# Nanobody design against Acinetobacter DinB

The site on the Acinetobacter damage-inducible protein DinB posed a problem of mixed chemistry. Its largely helical surface set leucines, isoleucines and aromatic rings among charged and polar side chains. A binder had to cover the greasy groups without stripping water from polar ones and leaving them unpaired.

The binder was a 122-residue nanobody (VHH), numbered sequentially along its chain rather than by an antibody scheme. All structures and changes in binding were computed predictions, and none was confirmed by measurement.

Target sequence: MNFEKLFLYKQWSDQRLFKAIDQIDQVQYLEDYNFAKQQFNHMIIVEELFRSRLENKKTVHTQTNTEFLPSLDELRHRIAESHLWFIEFVQNIQLDQLAEIIHFQFIDKKTGSLSIEEILFHVINHGTYHRGNIAHALHHAQVVHPADTYTVFIHQYEPERRVE

Starting nanobody: QVQLVESGGGSVQAGGSLRLSCAASGSLKDILLLGWYRQAPGKQRELVAAILDDDVILYADFVKGRFTISRDNAKNTVYLQMNSLKPEDTAVYYCKALEIEYTRGIGVVEYWGQGTQVTVSS

A model of the two together, with the target as the first chain:
Amino acid sequence: MNFEKLFLYKQWSDQRLFKAIDQIDQVQYLEDYNFAKQQFNHMIIVEELFRSRLENKKTVHTQTNTEFLPSLDELRHRIAESHLWFIEFVQNIQLDQLAEIIHFQFIDKKTGSLSIEEILFHVINHGTYHRGNIAHALHHAQVVHPADTYTVFIHQYEPERRVE
Amino acid sequence: QVQLVESGGGSVQAGGSLRLSCAASGSLKDILLLGWYRQAPGKQRELVAAILDDDVILYADFVKGRFTISRDNAKNTVYLQMNSLKPEDTAVYYCKALEIEYTRGIGVVEYWGQGTQVTVSS
Repeated sequence: MNFEKLFLYKQWSDQRLFKAIDQIDQVQYLEDYNFAKQQFNHMIIVEELFRSRLENKKTVHTQTNTEFLPSLDELRHRIAESHLWFIEFVQNIQLDQLAEIIHFQFIDKKTGSLSIEEILFHVINHGTYHRGNIAHALHHAQVVHPADTYTVFIHQYEPERRVE
Repeated sequence: QVQLVESGGGSVQAGGSLRLSCAASGSLKDILLLGWYRQAPGKQRELVAAILDDDVILYADFVKGRFTISRDNAKNTVYLQMNSLKPEDTAVYYCKALEIEYTRGIGVVEYWGQGTQVTVSS
């Protein structure tokens, strides 16, 4: 699995979605705006949790959602930092490290373990799930959601692979 | 090939200031990151400050408002203004660029400068 390409895709897709959220009319579609921000905030918290586990550091998060939603600007900075961290992490990881098992405590205080490869896939897959929820809110708020799926990403950067 | 050349390092007393410059010789396309990392003796390289592809600016927590990153796109140059320097800031400072590459498949290309020494005496 080519994690460099996958995390470049995730960054590309998240950035497109973020720009679309910024276009929601907050007066008319406040519920959709807050839902989109809640979903994006949740996605970021989960990434930050797994980053802390990969770094063997304590996390500041005690829940996967927050009572008060961060500003859109705060979310933009947090996701950008997460994108950079994961891109650099997958650049420097060796193939034999992907099978390494990480032991950690979940938010519910129960222990579990995942390989590095499983954590990396989870971050990608979890992000796609929540972007789907956000896309639904964008549709309800009458915001045009730009195409942000993996095939669009691949063909944008390797256009010779698309048959007209 | 892209080369990154740092300048502006040197020695300064605690509380002083330095301005680092990094000039890119060559064409950078699809830039993910242009910024500064540092490495103190016996430690790993760590992020100091970076400008990302959507103009998001990141600072490491230890910066605490003392440093400012900026760039001049016309000169293909990134700057690090370092104020209120502390002895703990003593390190080799490296310019880094990350670029999206797609001529051999989609991936990331990393460029490093050779580093410039910053020494802060108490």

In the starting model, the nanobody's CDR2 lay against the target helix bearing H77 and A80, while CDR3 reached target L8 and Y157. Binder Y37, in the framework, and K96, in CDR3, both engaged target E88. Each design made several replacements in the parent, the best nanobody up to that point, and was compared with it.

## 1. L52Y, I57Y, L58M

These CDR2 replacements were predicted to be deleterious. Binder Y52 added hydrogen bonds to target Q11 and H83, and M58 spread from target E81 to A80 and L84. However, binder L32 left target L8, and D53 lost its bond to target Q15. The larger residues may have gained contacts at their neighbors' expense.

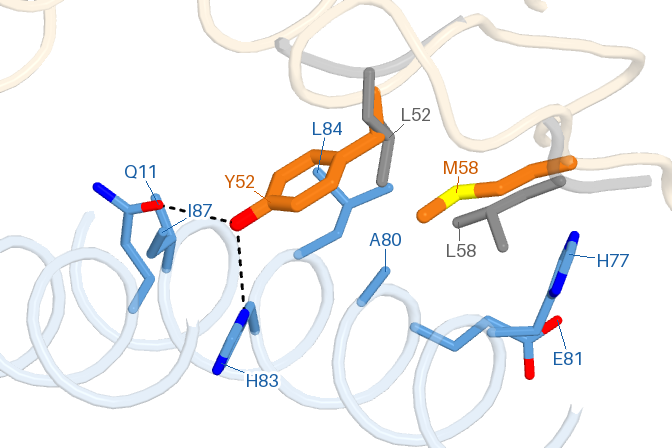
L52Y and L58M near target Q11, A80, E81, H83 and L84, with old side chains gray, new ones orange and target residues blue. Throughout, dashed lines are the polar contacts of just the one model drawn; only those that persist from model to model count as bonds in the text.

## 2. D53L, V56S, K96R, Y102N

Predicted affinity was far lower with this set. Leucine at binder 53 could not keep the hydrogen bond to target Q15, and the small, polar S56 gave up valine's fit against target R76, H77 and A80. Binder R96 stayed positive but lost the salt bridge to target E88. A bond from binder N102 to the backbone of target Y157 apparently did not compensate.

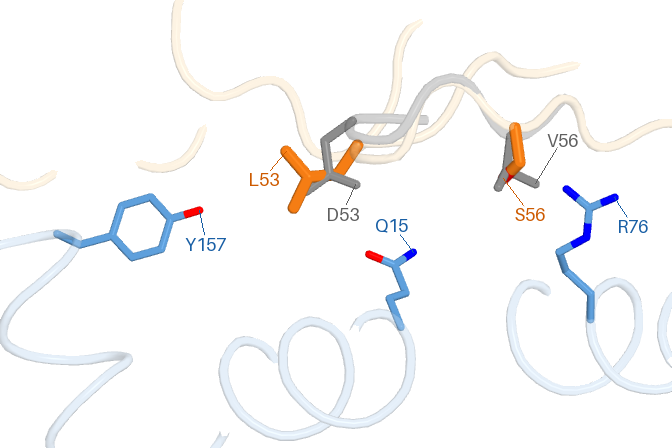
V56S and D53L with target Q15, R76 and Y157, the old binder laid onto the new pose.

## 3. D53S, I57P, E110A

The combination was computed to be strongly unfavorable. The contacts did not explain this: binder S53 still bonded to target Q15, and positions 57 and 110 remained peripheral. Proline may have strained the CDR2 backbone, or the lost carboxylate at 53 may have mattered.

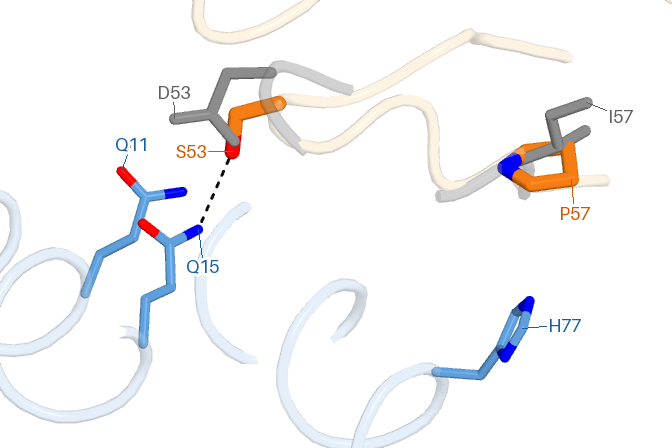
D53S and I57P beside target Q11, Q15 and H77.

## 4. D54E, I57L, L58S, G107L

These replacements were predicted to destabilize the complex. Binder S58 traded leucine's nonpolar contact with target E81 for a hydrogen bond, while the other new residues made little or no contact. Despite some gains elsewhere, binder Y37 lost its bond to target E88 and I100 left target Y157, suggesting a less snug fit.

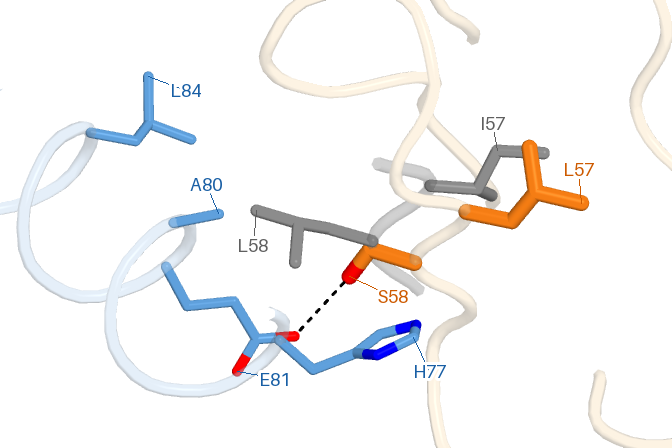
L58S and I57L near target H77, A80, E81 and L84.

## 5. V56I, Y102V, E110T

This design was predicted to be beneficial and became the parent. Binder I56 offered an extra carbon to the same patch of target R76, H77 and A80. In CDR3, V102 held target Y157 without needing an aromatic ring, and T110 hydrogen-bonded to target Q91, which glutamate had only grazed. The gain could not be assigned to any single replacement.

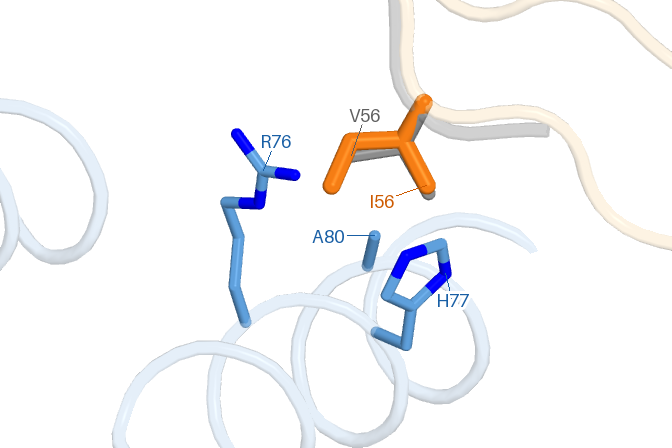
V56I against target R76, H77 and A80.

## 6. I56V, L58A, V102P, V108P

Together, these were predicted to be very harmful. Shortening binder 56 and 58 loosened their hold on target H77 and E81, and P102 drew away from target Y157. Binder P108 kept its nonpolar contacts but lost the backbone hydrogen bond to target E4, consistent with proline's lack of an amide hydrogen. Binder D53 also lost its bond to target Q15.

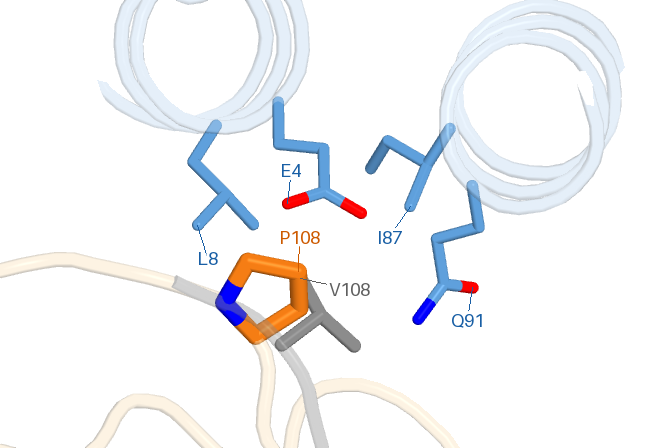
V108P among target E4, L8, I87 and Q91.

## 7. I57V, G105L, I106T, G107N

Predicted affinity fell sharply. Binder I106 had nestled among target K5, F153, I154, Y157 and E158, whereas threonine made only hydrogen bonds to E158. The other replacements stayed at the margin. Losing hydrophobic cover probably contributed, although removing both flanking glycines could also have restricted the CDR3 loop.

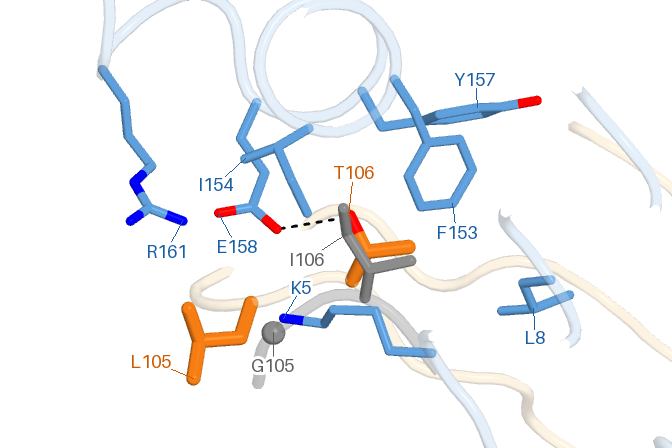
I106T and G105L near target K5, F153, I154, Y157 and E158.

## 8. I57T, L58R, I100L, G105Q

The set was predicted to destabilize the complex severely. No reliable binding arrangement emerged, so the new contacts could not be read. In the parent, binder L58 had rested against target E81, and I100 had spanned target L8 and Y157. A new charge at the first or altered branching at the second might have disturbed that fit.

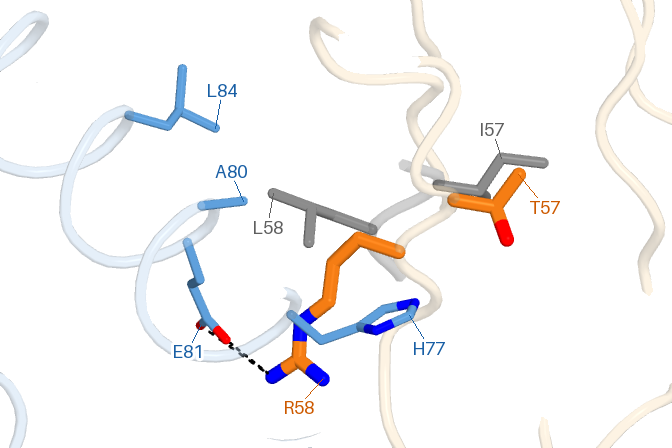
L58R and I57T with target H77, A80, E81 and L84.

## 9. L33A, L98R, G107H, V108I

This combination was computed to be highly unfavorable. Binder R98 gained a salt bridge to target E88 and a hydrogen bond to Q91, and I108 preserved valine's contacts. In CDR1, however, A33 no longer reached target L84. Uncovering that leucine may have cost more than the new polar pairs returned.

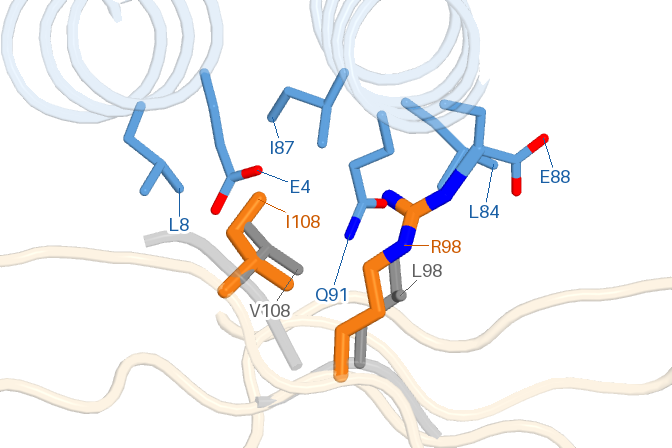
V108I and L98R near target E4, L8, L84, E88 and Q91.

## 10. D30T, I57R, L98F, I106F

These replacements were predicted to be strongly deleterious. The nanobody could not be placed on the target with any certainty. Of the residues replaced, only binder I106 had made substantial contact, so a rigid phenyl ring crowding its pocket beside target F153 and Y157 was a plausible but unproven cause.

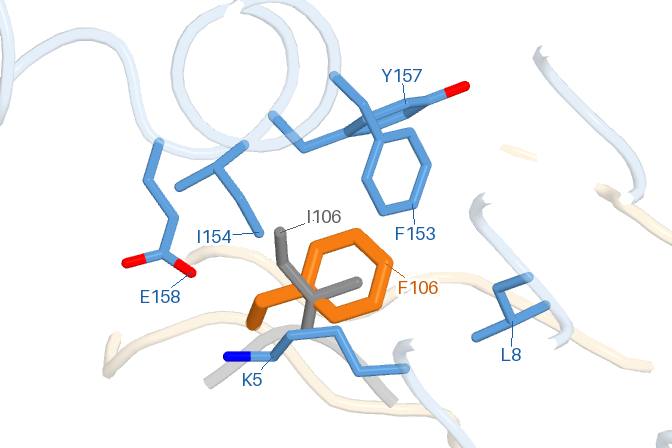
I106F by target K5, F153, I154, Y157 and E158.

## 11. D30R, L32I, L58Y, I106V

Predicted affinity was lower than the parent's. In CDR1, binder R30 came to rest on target Y157 and I32 added target I87, while Y58 kept leucine's contact with target E81. Binder V106 retained most of the pocket but fell short of target I154, hinting that isoleucine's extra carbon was useful.

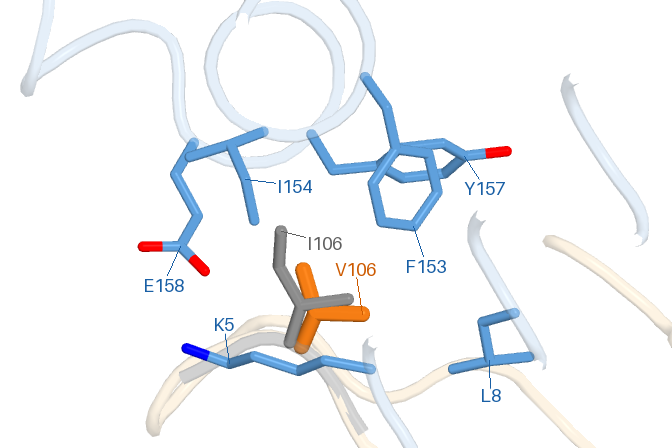
I106V among target K5, F153, I154, Y157 and E158.

## 12. I100M, I106Y, V108Y, T110Q

The computed effect of these CDR3 replacements was strongly unfavorable. Modelling yielded no trustworthy complex. Every replacement altered a contacting residue, and the tyrosines may have been too bulky where compact side chains had fitted around target L8, Q91 and Y157.

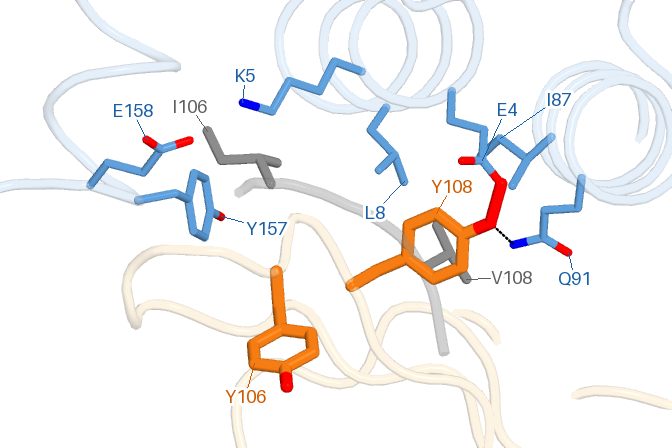
V108Y and I106Y near target E4, K5, L8, Q91 and Y157.

## 13. I31M, E101V, G107R

This design was predicted to be neutral, and the parent was kept. Binder 31 and 101 stayed clear of the target, and R107, like glycine, only skimmed target E4 and L8. Binder V102 picked up target E158 while L32 lost target L8, shifts that may have offset each other.

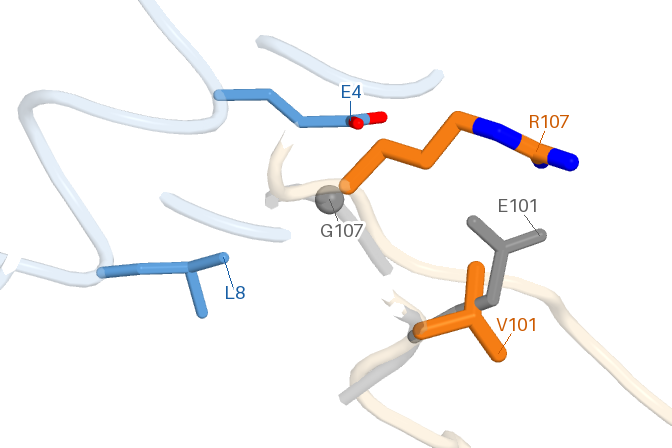
G107R and E101V, with target E4 and L8.

## 14. L52I, D54G, I57K, V108I

These replacements were predicted to stabilize the complex and were carried forward. Binder I52 moved from target A80 to L84, a larger hydrophobic partner. G54 and K57 hardly engaged the target, but nearby D53 gained a hydrogen bond to target Q11, and L32 shifted from target L8 to Q11. Binder I108 kept target E4 and L8 while leaving Q91. Better seating of CDR2 was one possible explanation.

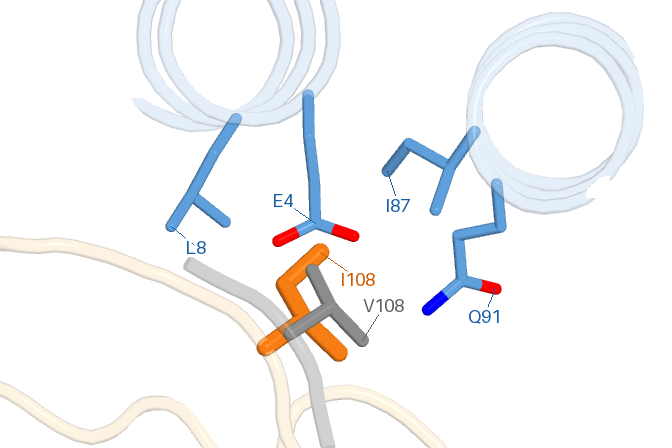
V108I beside target E4, L8, I87 and Q91.

## 15. L32V, D53L, G105H, I106A

A large drop in affinity was predicted. Binder D53 had hydrogen-bonded to target Q11, Q15 and H83, and leucine could form none of those side-chain bonds. Binder A106 kept only target E158, vacating the hydrophobic pocket, and V32 slipped from target Q11. Weakening the polar and nonpolar anchors together probably accounted for much of the loss.

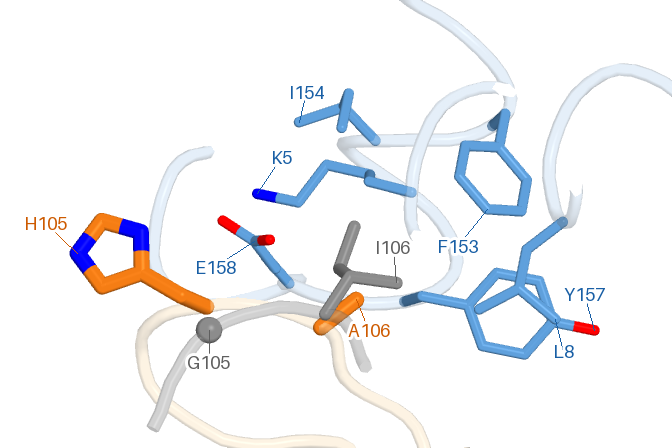
I106A and G105H near target K5, F153, I154, Y157 and E158.

## 16. L28I, I31M, E101V, V109T

The set was predicted to be helpful, giving a new parent. None of these positions held the target before or after, so any effect was presumably indirect, through the shapes of CDR1 and CDR3. Binder L32 moved from target Q11 to L8 and I87, and I52 regained target A80, although D53 lost a hydrogen bond to target Q15.

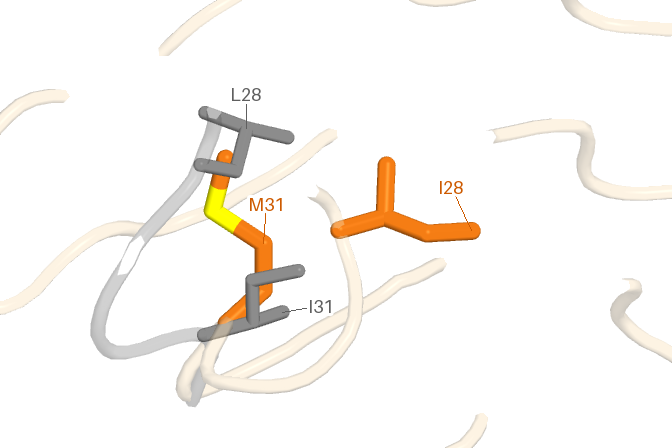
L28I and I31M, the old binder laid onto the new pose, with no target residue close enough to be drawn.

## 17. G54S, I56L, V102E, I106Q

This design was predicted to be markedly harmful, and the parent stood. Its binding geometry was too uncertain to interpret. In the parent, binder V102 and I106 had both lain against target Y157 and E158. Glutamate at 102 might have repelled E158, and glutamine at 106 would have brought a polar amide into a largely hydrophobic pocket.

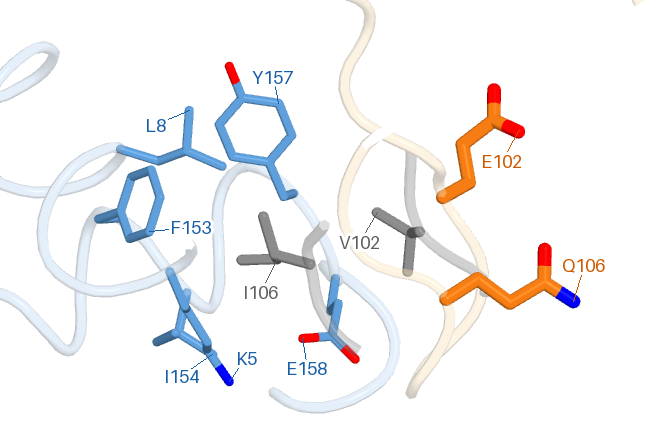
I106Q and V102E near target F153, I154, Y157 and E158, the variant laid onto the parent's pose.

## The final design and what the target wanted

Design 16 was the best overall, combining its own replacements with those of designs 5 and 14. Its interface was modelled with confidence, and its predicted affinity was far higher than that of the starting nanobody.

Final nanobody: QVQLVESGGGSVQAGGSLRLSCAASGSIKDMLLLGWYRQAPGKQRELVAAIIDGDIKLYADFVKGRFTISRDNAKNTVYLQMNSLKPEDTAVYYCKALEIVVTRGIGITTYWGQGTQVTVSS

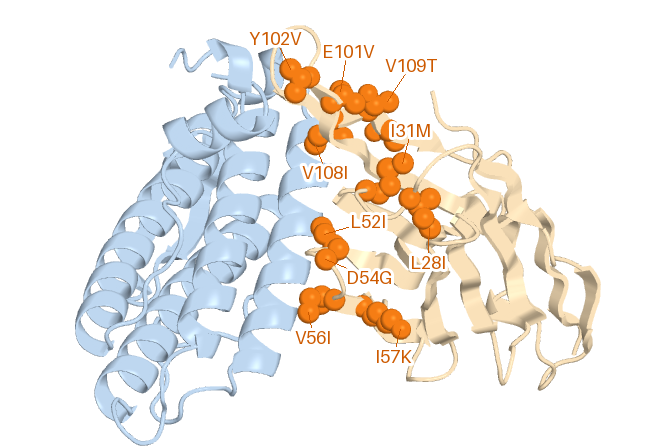
The whole final complex, with the target pale blue, the binder pale orange and side chains that differ from the start shown as orange spheres.

The predictions favored medium-sized aliphatic side chains across most of the interface. In CDR3, binder I106 filled the pocket at target F153, I154 and Y157, and every design that replaced it fared worse, though none changed it alone. Binder I100, V102 and I108 extended that cover over target Y157 and L8, with L32 also on L8. Binder L33, L47, I52 and L58 gathered around target L84, and I56 covered target R76, H77 and A80.

Polar groups were favored where they had specific partners: binder D53 with target Q11, Q15 and H83, binder Y37 and K96 with target E88, and binder T110 with target Q91. Peripheral positions such as binder 31, 101 and 107 appeared more tolerant.

The predictions argued against shrinking the hydrophobic contacts, swapping them for polar or bulky aromatic residues, removing the aspartate at binder 53, or putting proline into the contacting loops. New hydrogen bonds and salt bridges did not rescue designs that gave up established nonpolar contacts.